The target was L antigen family member 3 from Papilionidae, possibly a single domain of it.

Target sequence: MFLQAEDGSLSIPFRTPNEAIIAYEIIKVDKDLKGNKVKRYVTLNNTELAINFEGTDTKKLRVAVNSTFKNLLLIIKTLSEFGIG

Starting minibinder sequence: PPPMTFEVEELSKVRDGDTVTIDLLINGRPYRMVLVRIAKDLVDSRMFDEDGDEIEKRVVILNPEADPEADALN

This is the structural model for those sequences.
């Protein structure tokens, strides 16, 4: 799997709309992060989950993107191995 | 804005009952996922770095009808 994050954004394709919705709801709830200086905006378009990050601290921005990607990858693999869709 | 890319390569995947263990590389660095089905519609999913430290954890709900939002409606 090869994914790209540019300009503080992630785009994650899912196999089905239902799986994308599950991931969206999980990440949307995490939106109330206690971290300072990084805002995370999650949008869903059918089977594509898009996440935009905003912040003035480049290091914290990269940490947030990296952590979010790994968390999403974990969800993707879980749905792939055990999901119904 | 800094460009970031994520290249993922699955090295192995082992299924043992309700447990799936996946070894993978993310940008060339090794990680291990341990996915455990703990109930009909729940999976306890964890990711570990190469030192064995847990870096991500998520309980995933497989059935949309069991979504916490659906429970809030009733």
């Amino acid at each position: 799997m090869f994914l790209q994050a540019e300009d503080g954004s992630l785009s994650i394709p899912f196999r089905t709309p239902n799986e994308a919705i599950i991931a969206y709801e999980i990440i949307k709830v995490d939106k109330d992060l206690k971290g300072n200086k990084v805002k995370r905006y999650v949008t869903l378009n059918n089977t594509e989950l898009a996440i935009n990050f905003e912040g003035t601290d480049t290091k914290k921005l990269r940490v947030a993107v990296n952590s979010t990607f790994k968390n999403l990858l974990l969800i993707i693999k879980t749905l792939s191995e055990f999901g119904i869709g | 804005p800094p460009p970031m890319t994520f290249e993922v390569e699955e090295l192995s995947k082992v299924r043992d009952g309700d447990t799936v263990t996946i070894d993978l590389l993310i940008n060339g660095r090794p990680y291990r996922m341990v996915l455990v089905r703990i109930a009909k519609d729940l999976v306890d999913s964890r990711m570990f770095d190469e030192d064995g430290d847990e870096i991500e954890k998520r309980v995933v709900i497989l059935n949309p009808e069991a979504d916490p939002e659906a429970d809030a409606l009733n």

Every structure and binding outcome here came from computational prediction, and none was measured.

## Mutant 1: M33R/I55H

The starting design served as the first template. Its M33, on strand 3, lay against the target's helical residues L73, L74 and K77, while I55, on strand 5, touched target K70.

M33R/I55H was a large predicted loss for binding. The mutant could not be placed reliably on the target, so its contacts were unknown. A charge pushed against leucines was a plausible cause, although the histidine may have contributed.

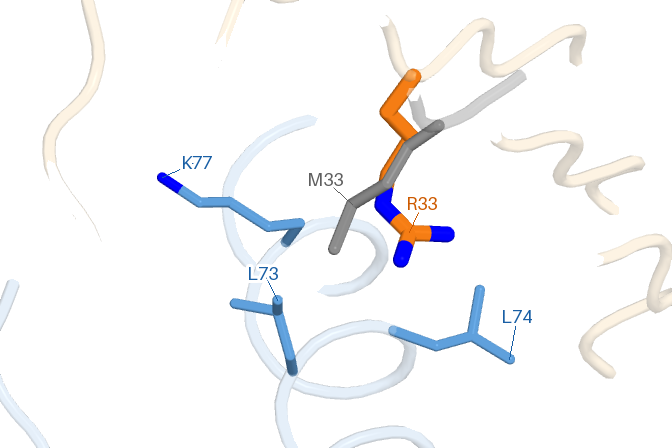
M33R beside target L73, L74 and K77, with the old side chain in gray, the new one in orange and target residues in blue. Throughout, dashed lines are the polar contacts of just the one model drawn; the discussion ignores those that don't recur across predictions.

## Mutant 2: M4L/M33D

Binder M4, on strand 1, made a backbone hydrogen bond with target A5 and leaned on R62 and V65. It was swapped together with M33, the binder's contact with target L73, L74 and K77.

Predicted binding after M4L/M33D: sharply reduced. Again no trustworthy pose emerged. Opposite charges at position 33 had now accompanied the same result, suggesting a need for a nonpolar side chain there, though neither swap was tested alone.

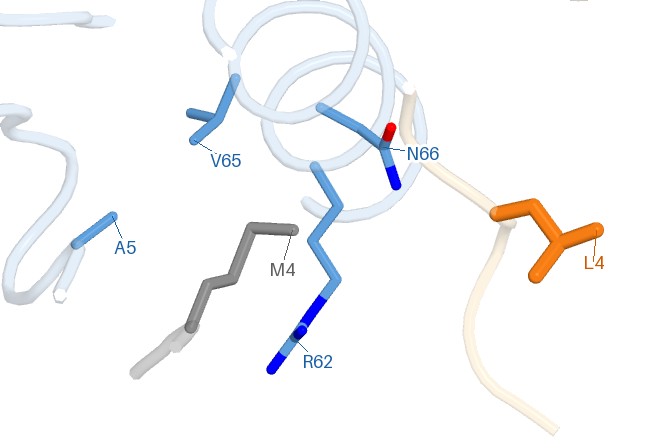
M4L, laid onto the template's pose, with target A5, R62, V65 and N66.

## Mutant 3: I61P/D71L

Binder I61, on strand 5, only grazed target I22. D71, in the binder's helix, had no consistent partner on the target.

In our computational screen, I61P/D71L was predicted to strengthen binding greatly, and it became the template. P61 rested on target I22 and I26, while L71 still made no steady contact. Nearby, binder V60 gained target I75 and L79, and binder P64 reached target I21. Proline restricts the backbone and may have settled this segment against the nonpolar patch, but the credit could not be divided between the swaps.

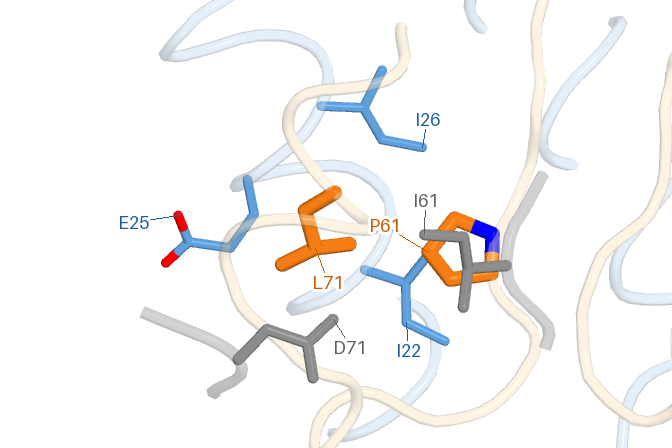
I61P/D71L with target I22, E25 and I26.

## Mutant 4: L35W

In the new template, L35 on strand 3 touched target E81 and F82.

L35W was binding-neutral in the prediction and was not kept. Tryptophan held those neighbours and added target K77 and T78. However, binder K13 and R15 lost contacts with target E81, and binder I22 left target K77. The larger ring seemed to trade existing contacts for new ones.

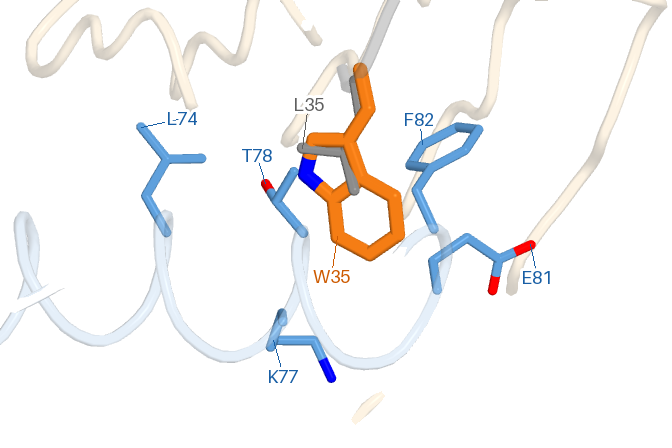
L35W with target L74, K77, T78, E81 and F82.

## Mutant 5: E56I

Binder E56, on strand 5, hydrogen-bonded to target S67 and N71 and lay against K70 and N71.

Modelled binding after E56I: about unchanged. Isoleucine gave up the hydrogen bonds but touched target K70, N71 and L74. Binder I26 and I55 lost target K70, and binder M47 lost target L74. Hydrogen bonds often bring little net benefit when water can replace them, which may explain the tolerance.

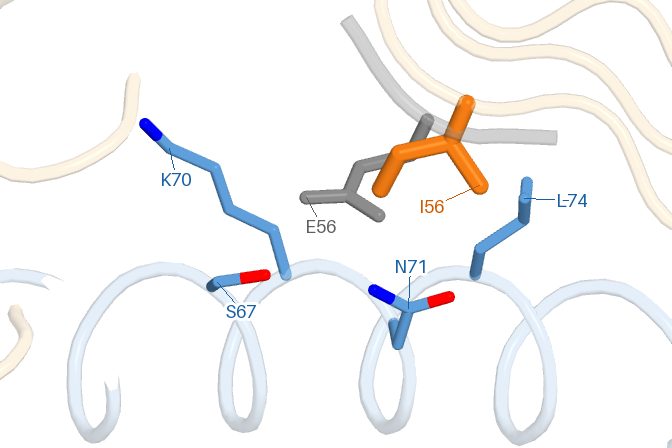
E56I with target S67, K70, N71 and L74.

## Mutant 6: M4L/E56D

The template's M4 sat against target R62, V65 and N66, and its E56 bridged target S67 and N71.

Our screen predicted that M4L/E56D would leave binding much the same. L4 kept target R62 and V65 and paired with the backbone of A5. The shorter D56 bonded to target N71 and touched L74, but no longer reached S67. Both swaps preserved their side chain's character, which probably sufficed. The result also pointed to M33D as the main problem in mutant 2.

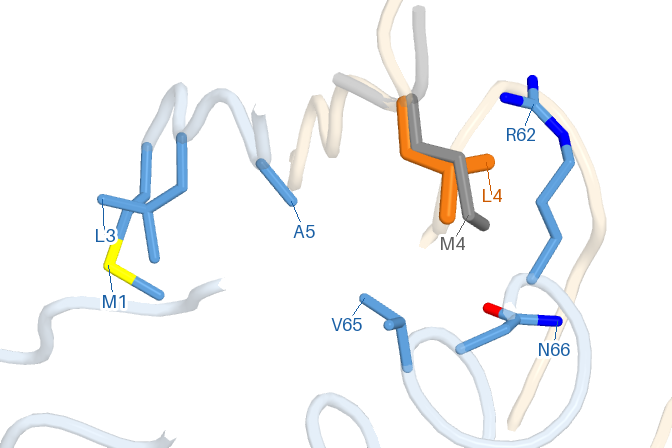
M4L with target M1, L3, A5, R62, V65 and N66.

## Mutant 7: P3M

P3, in the loop before the binder's first strand, had no lasting contact with the target.

P3M was computed to be neutral for binding. Methionine reached target E6, while the backbone of binder P2 lost a hydrogen bond to target R62. An added contact near a presumably mobile chain end may have been worth little.

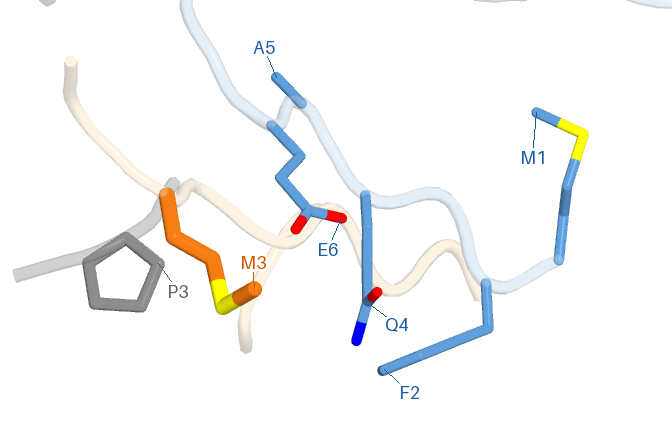
P3M with target M1, F2, Q4, A5 and E6.

## Mutant 8: D18K/V43Y

Binder D18, in a loop, just brushed target F82, whereas V43 on strand 4 pressed against target T78 and F82.

Expected binding after D18K/V43Y: greatly reduced. K18 found no steady partner, Y43 still touched target T78 and F82, and binder R37 lost its contact with F82. Tyrosine may have crowded a space suited to valine, although the charge reversal could also have mattered.

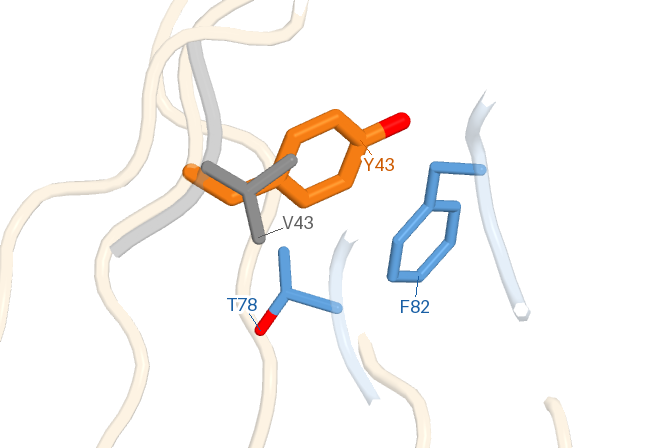
V43Y with target T78 and F82.

## Mutant 9: F6L

Binder F6 projected from strand 1 into a cluster formed by the target's strand residue L10 and helical V65, N66 and F69.

In the screen, F6L was predicted to weaken binding. L6 made a backbone hydrogen bond with target L3, but of the cluster it retained only F69. Leucine is also hydrophobic, so the likely deficit was the size and shape of the missing ring.

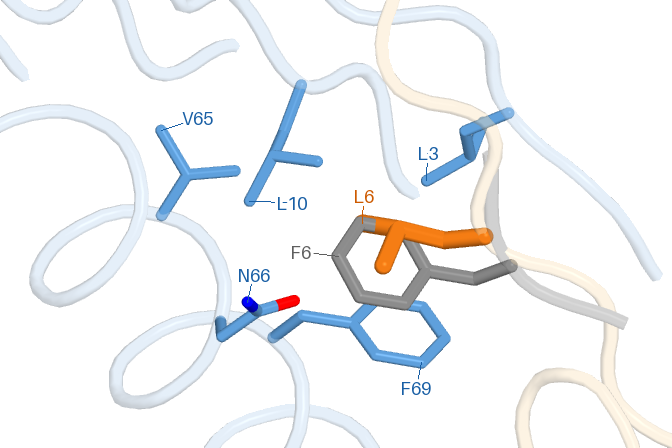
F6L with target L3, L10, V65, N66 and F69.

## Mutant 10: F6L/L62F

The swap at binder F6, which touched target L10, V65, N66 and F69, was repeated alongside one at L62, a binder loop residue resting on target F82.

F6L/L62F was a large loss for modelled binding. L6 touched target L3 and F69, and F62 touched target F82 and G83. Several contacts vanished elsewhere, including that of binder P61 with target I26. Because the drop exceeded that of F6L alone, the ring at 62 probably added a cost, perhaps by disturbing the neighbouring proline.

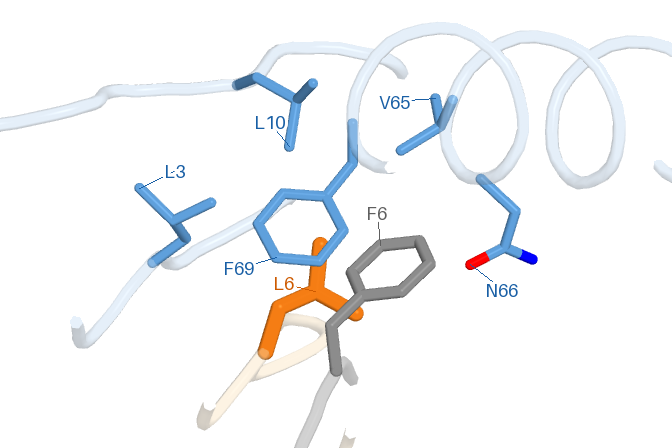
F6L in the double mutant, with target L3, L10, V65, N66 and F69.

## Mutant 11: E56D

Binder E56, the hydrogen-bond partner of target S67 and N71, was now shortened on its own.

Predicted binding after E56D: essentially unchanged. As in mutant 6, D56 bonded to target N71 and touched L74. Binder I26 and I55 left target K70, and binder R58 lost its hydrogen bond to target N71. Together with E56I, this suggested that the bond to target S67 was dispensable.

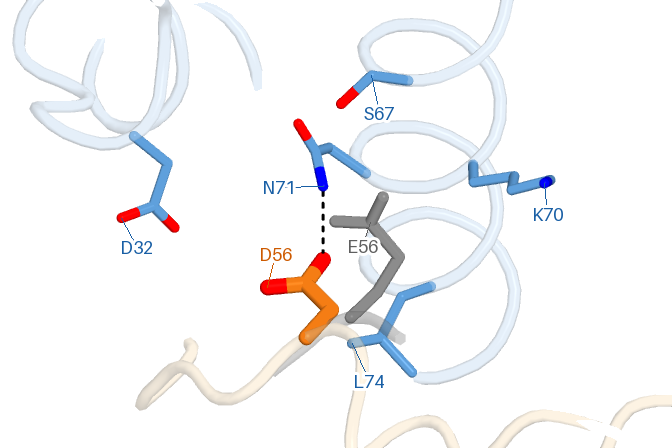
E56D with target D32, S67, K70, N71 and L74.

## Mutant 12: I22W/R46W

The binder's own I22, on strand 2, lay against target K77. Its R46, on strand 4, scarcely reached target L74.

Our computations predicted that I22W/R46W would weaken binding. W22 touched target K77 and E81, while W46 stayed marginal. Binder M4, E56 and P64 lost packing against target N66, N71 and I21, respectively. Such scattered losses suggested that the added bulk disturbed the overall fit, without showing which tryptophan was responsible.

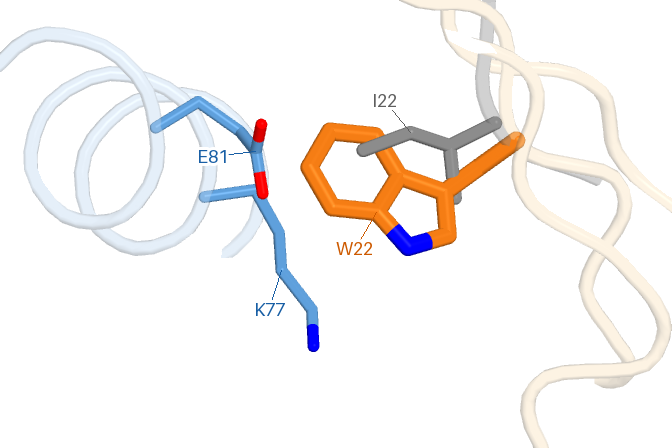
I22W with target K77 and E81.

## Mutant 13: P61V/N63Y

Binder P61 covered target I22 and I26, and N63 in the following loop only skimmed target I22.

P61V/N63Y was a predicted loss for binding. V61 hardly met target I22, much like the original isoleucine. Y63 reached target I84 and binder L35 gained target K77, but binder V60 lost target I75, among other losses. This fitted the idea that proline seated the segment better than a branched side chain, though the tyrosine's share remained unknown.

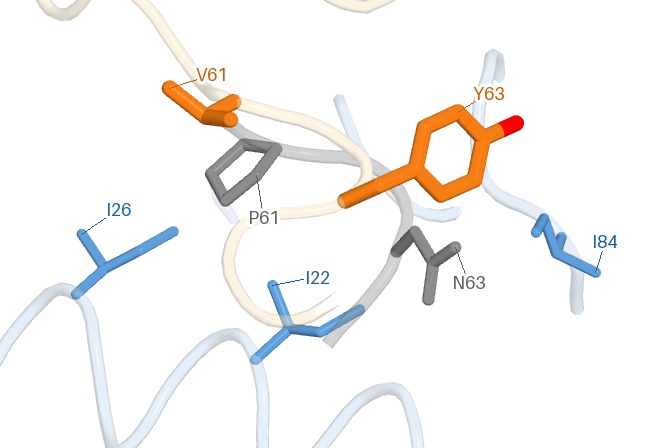
P61V/N63Y with target I22, I26 and I84.

## Mutant 14: P1W/S45F

Binder P1 made only glancing contact with target T58 and R62. S45, on strand 4, touched target L74 and hydrogen-bonded to T78.

Computed binding after P1W/S45F: much reduced. The binder shifted on the target, with W1 meeting target D7 and G8. F45 kept target L74 but lacked the hydrogen bond, and binder M33 and M47 both lost L74. A ring in place of a small serine may have pried the sheet from the helix, although the terminal swap could not be excluded.

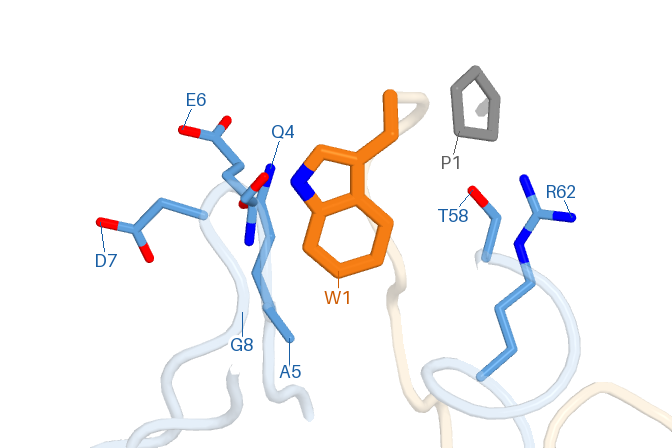
P1W with target Q4, A5, E6, D7, G8, T58 and R62.

## Mutant 15: R58K

Binder R58, on strand 5, touched target I26, hydrogen-bonded to N71 and formed a salt bridge with D30.

In our computational screen, R58K was predicted to strengthen binding, and this mutant became the template. Lysine lost the hydrogen bond but stayed against target I26 and N71, and it paired with both D30 and D32. Binder L71 also came to rest on target I26. Since the charge was unchanged, the compact amino group probably just fitted this acidic loop better.

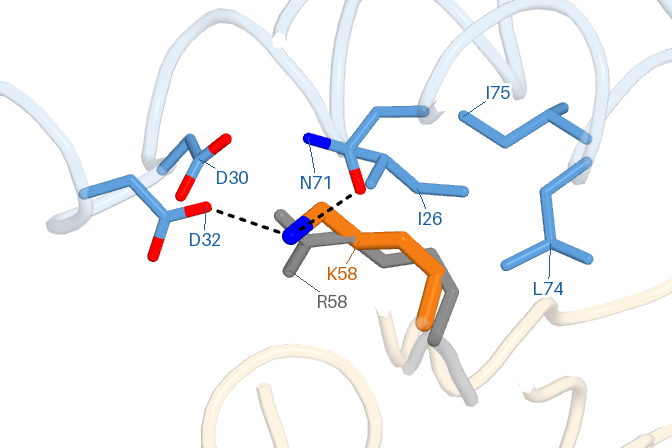
R58K with target I26, D30, D32, N71, L74 and I75.

## Mutant 16: M33D/E56V

In this template, M33 still covered target L73, L74 and K77. Binder E56 bonded to target S67 and N71 and touched K70, but sat near the like-charged D32.

M33D/E56V was a severe loss for predicted binding, with no dependable pose to inspect. Position 56 had tolerated the similar isoleucine, so the likelier cause was the cost of burying aspartate against leucines.

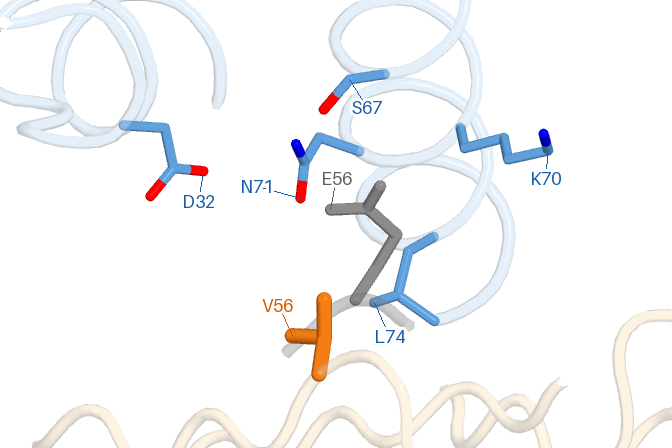
E56V, laid onto the template's pose, with target D32, S67, K70, N71 and L74.

## Mutant 17: N74E

N74, at the binder's C-terminus, made only faint contact with target I26.

Predicted binding after N74E: reduced. E74 had no steady partner, binder L71 lost target I26, and binder Y31 lost a hydrogen bond to target K70. The extra negative charge may have unsettled the binder's tail, but the contacts offered no clear explanation.

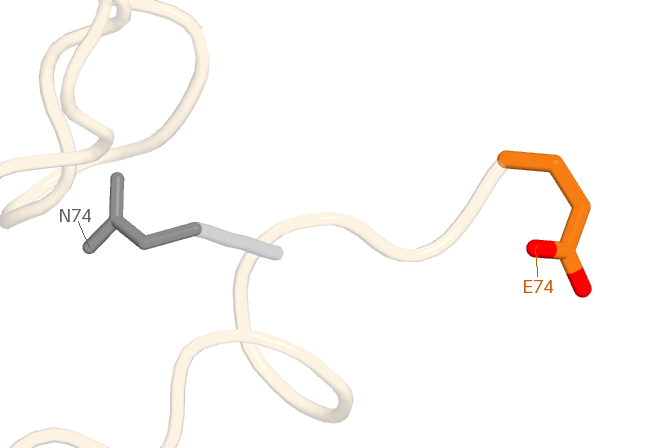
N74E, with the template laid onto the new pose and no target residue near enough to draw.

## The best design and what the target wants

Mutant 15, carrying R58K/I61P/D71L, was the best design overall and was predicted to bind far better than the start.

Final sequence: PPPMTFEVEELSKVRDGDTVTIDLLINGRPYRMVLVRIAKDLVDSRMFDEDGDEIEKKVVPLNPEADPEALALN

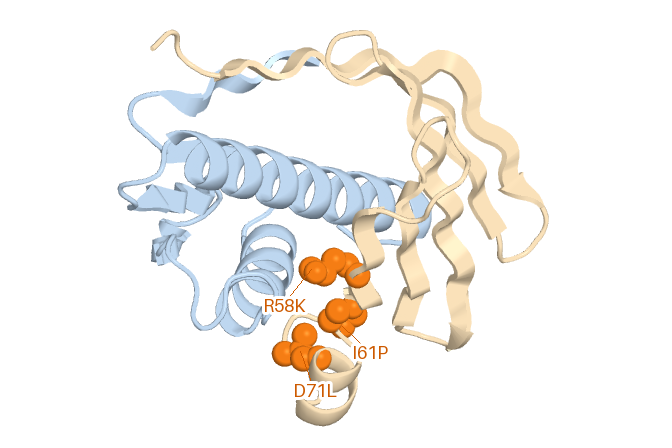
The final complex, with the target in pale blue, the binder in pale orange and the side chains of R58K/I61P/D71L as orange spheres.

The predictions favored a binder whose first strand paired with the target's M1, L3 and A5, with aromatic F6 filling the adjoining cluster. Across the target helix bearing L73, L74, T78 and F82, they favored nonpolar M33 and, judging from double mutants, compact V43 and S45. On binder strand 5, they preferred lysine at 58 facing target D30 and D32. Proline at 61, introduced together with leucine at 71, suited the nonpolar patch around target I22 and I26.

Binder positions 3, 4, 35 and 56 accepted some changes without predicted benefit. The predictions argued against shrinking F6 or making position 74 acidic. On the less direct evidence of paired swaps, they also argued against a charge at 33, replacing P61, and large rings at 43, 45 and 62, or at 22 and 46 together.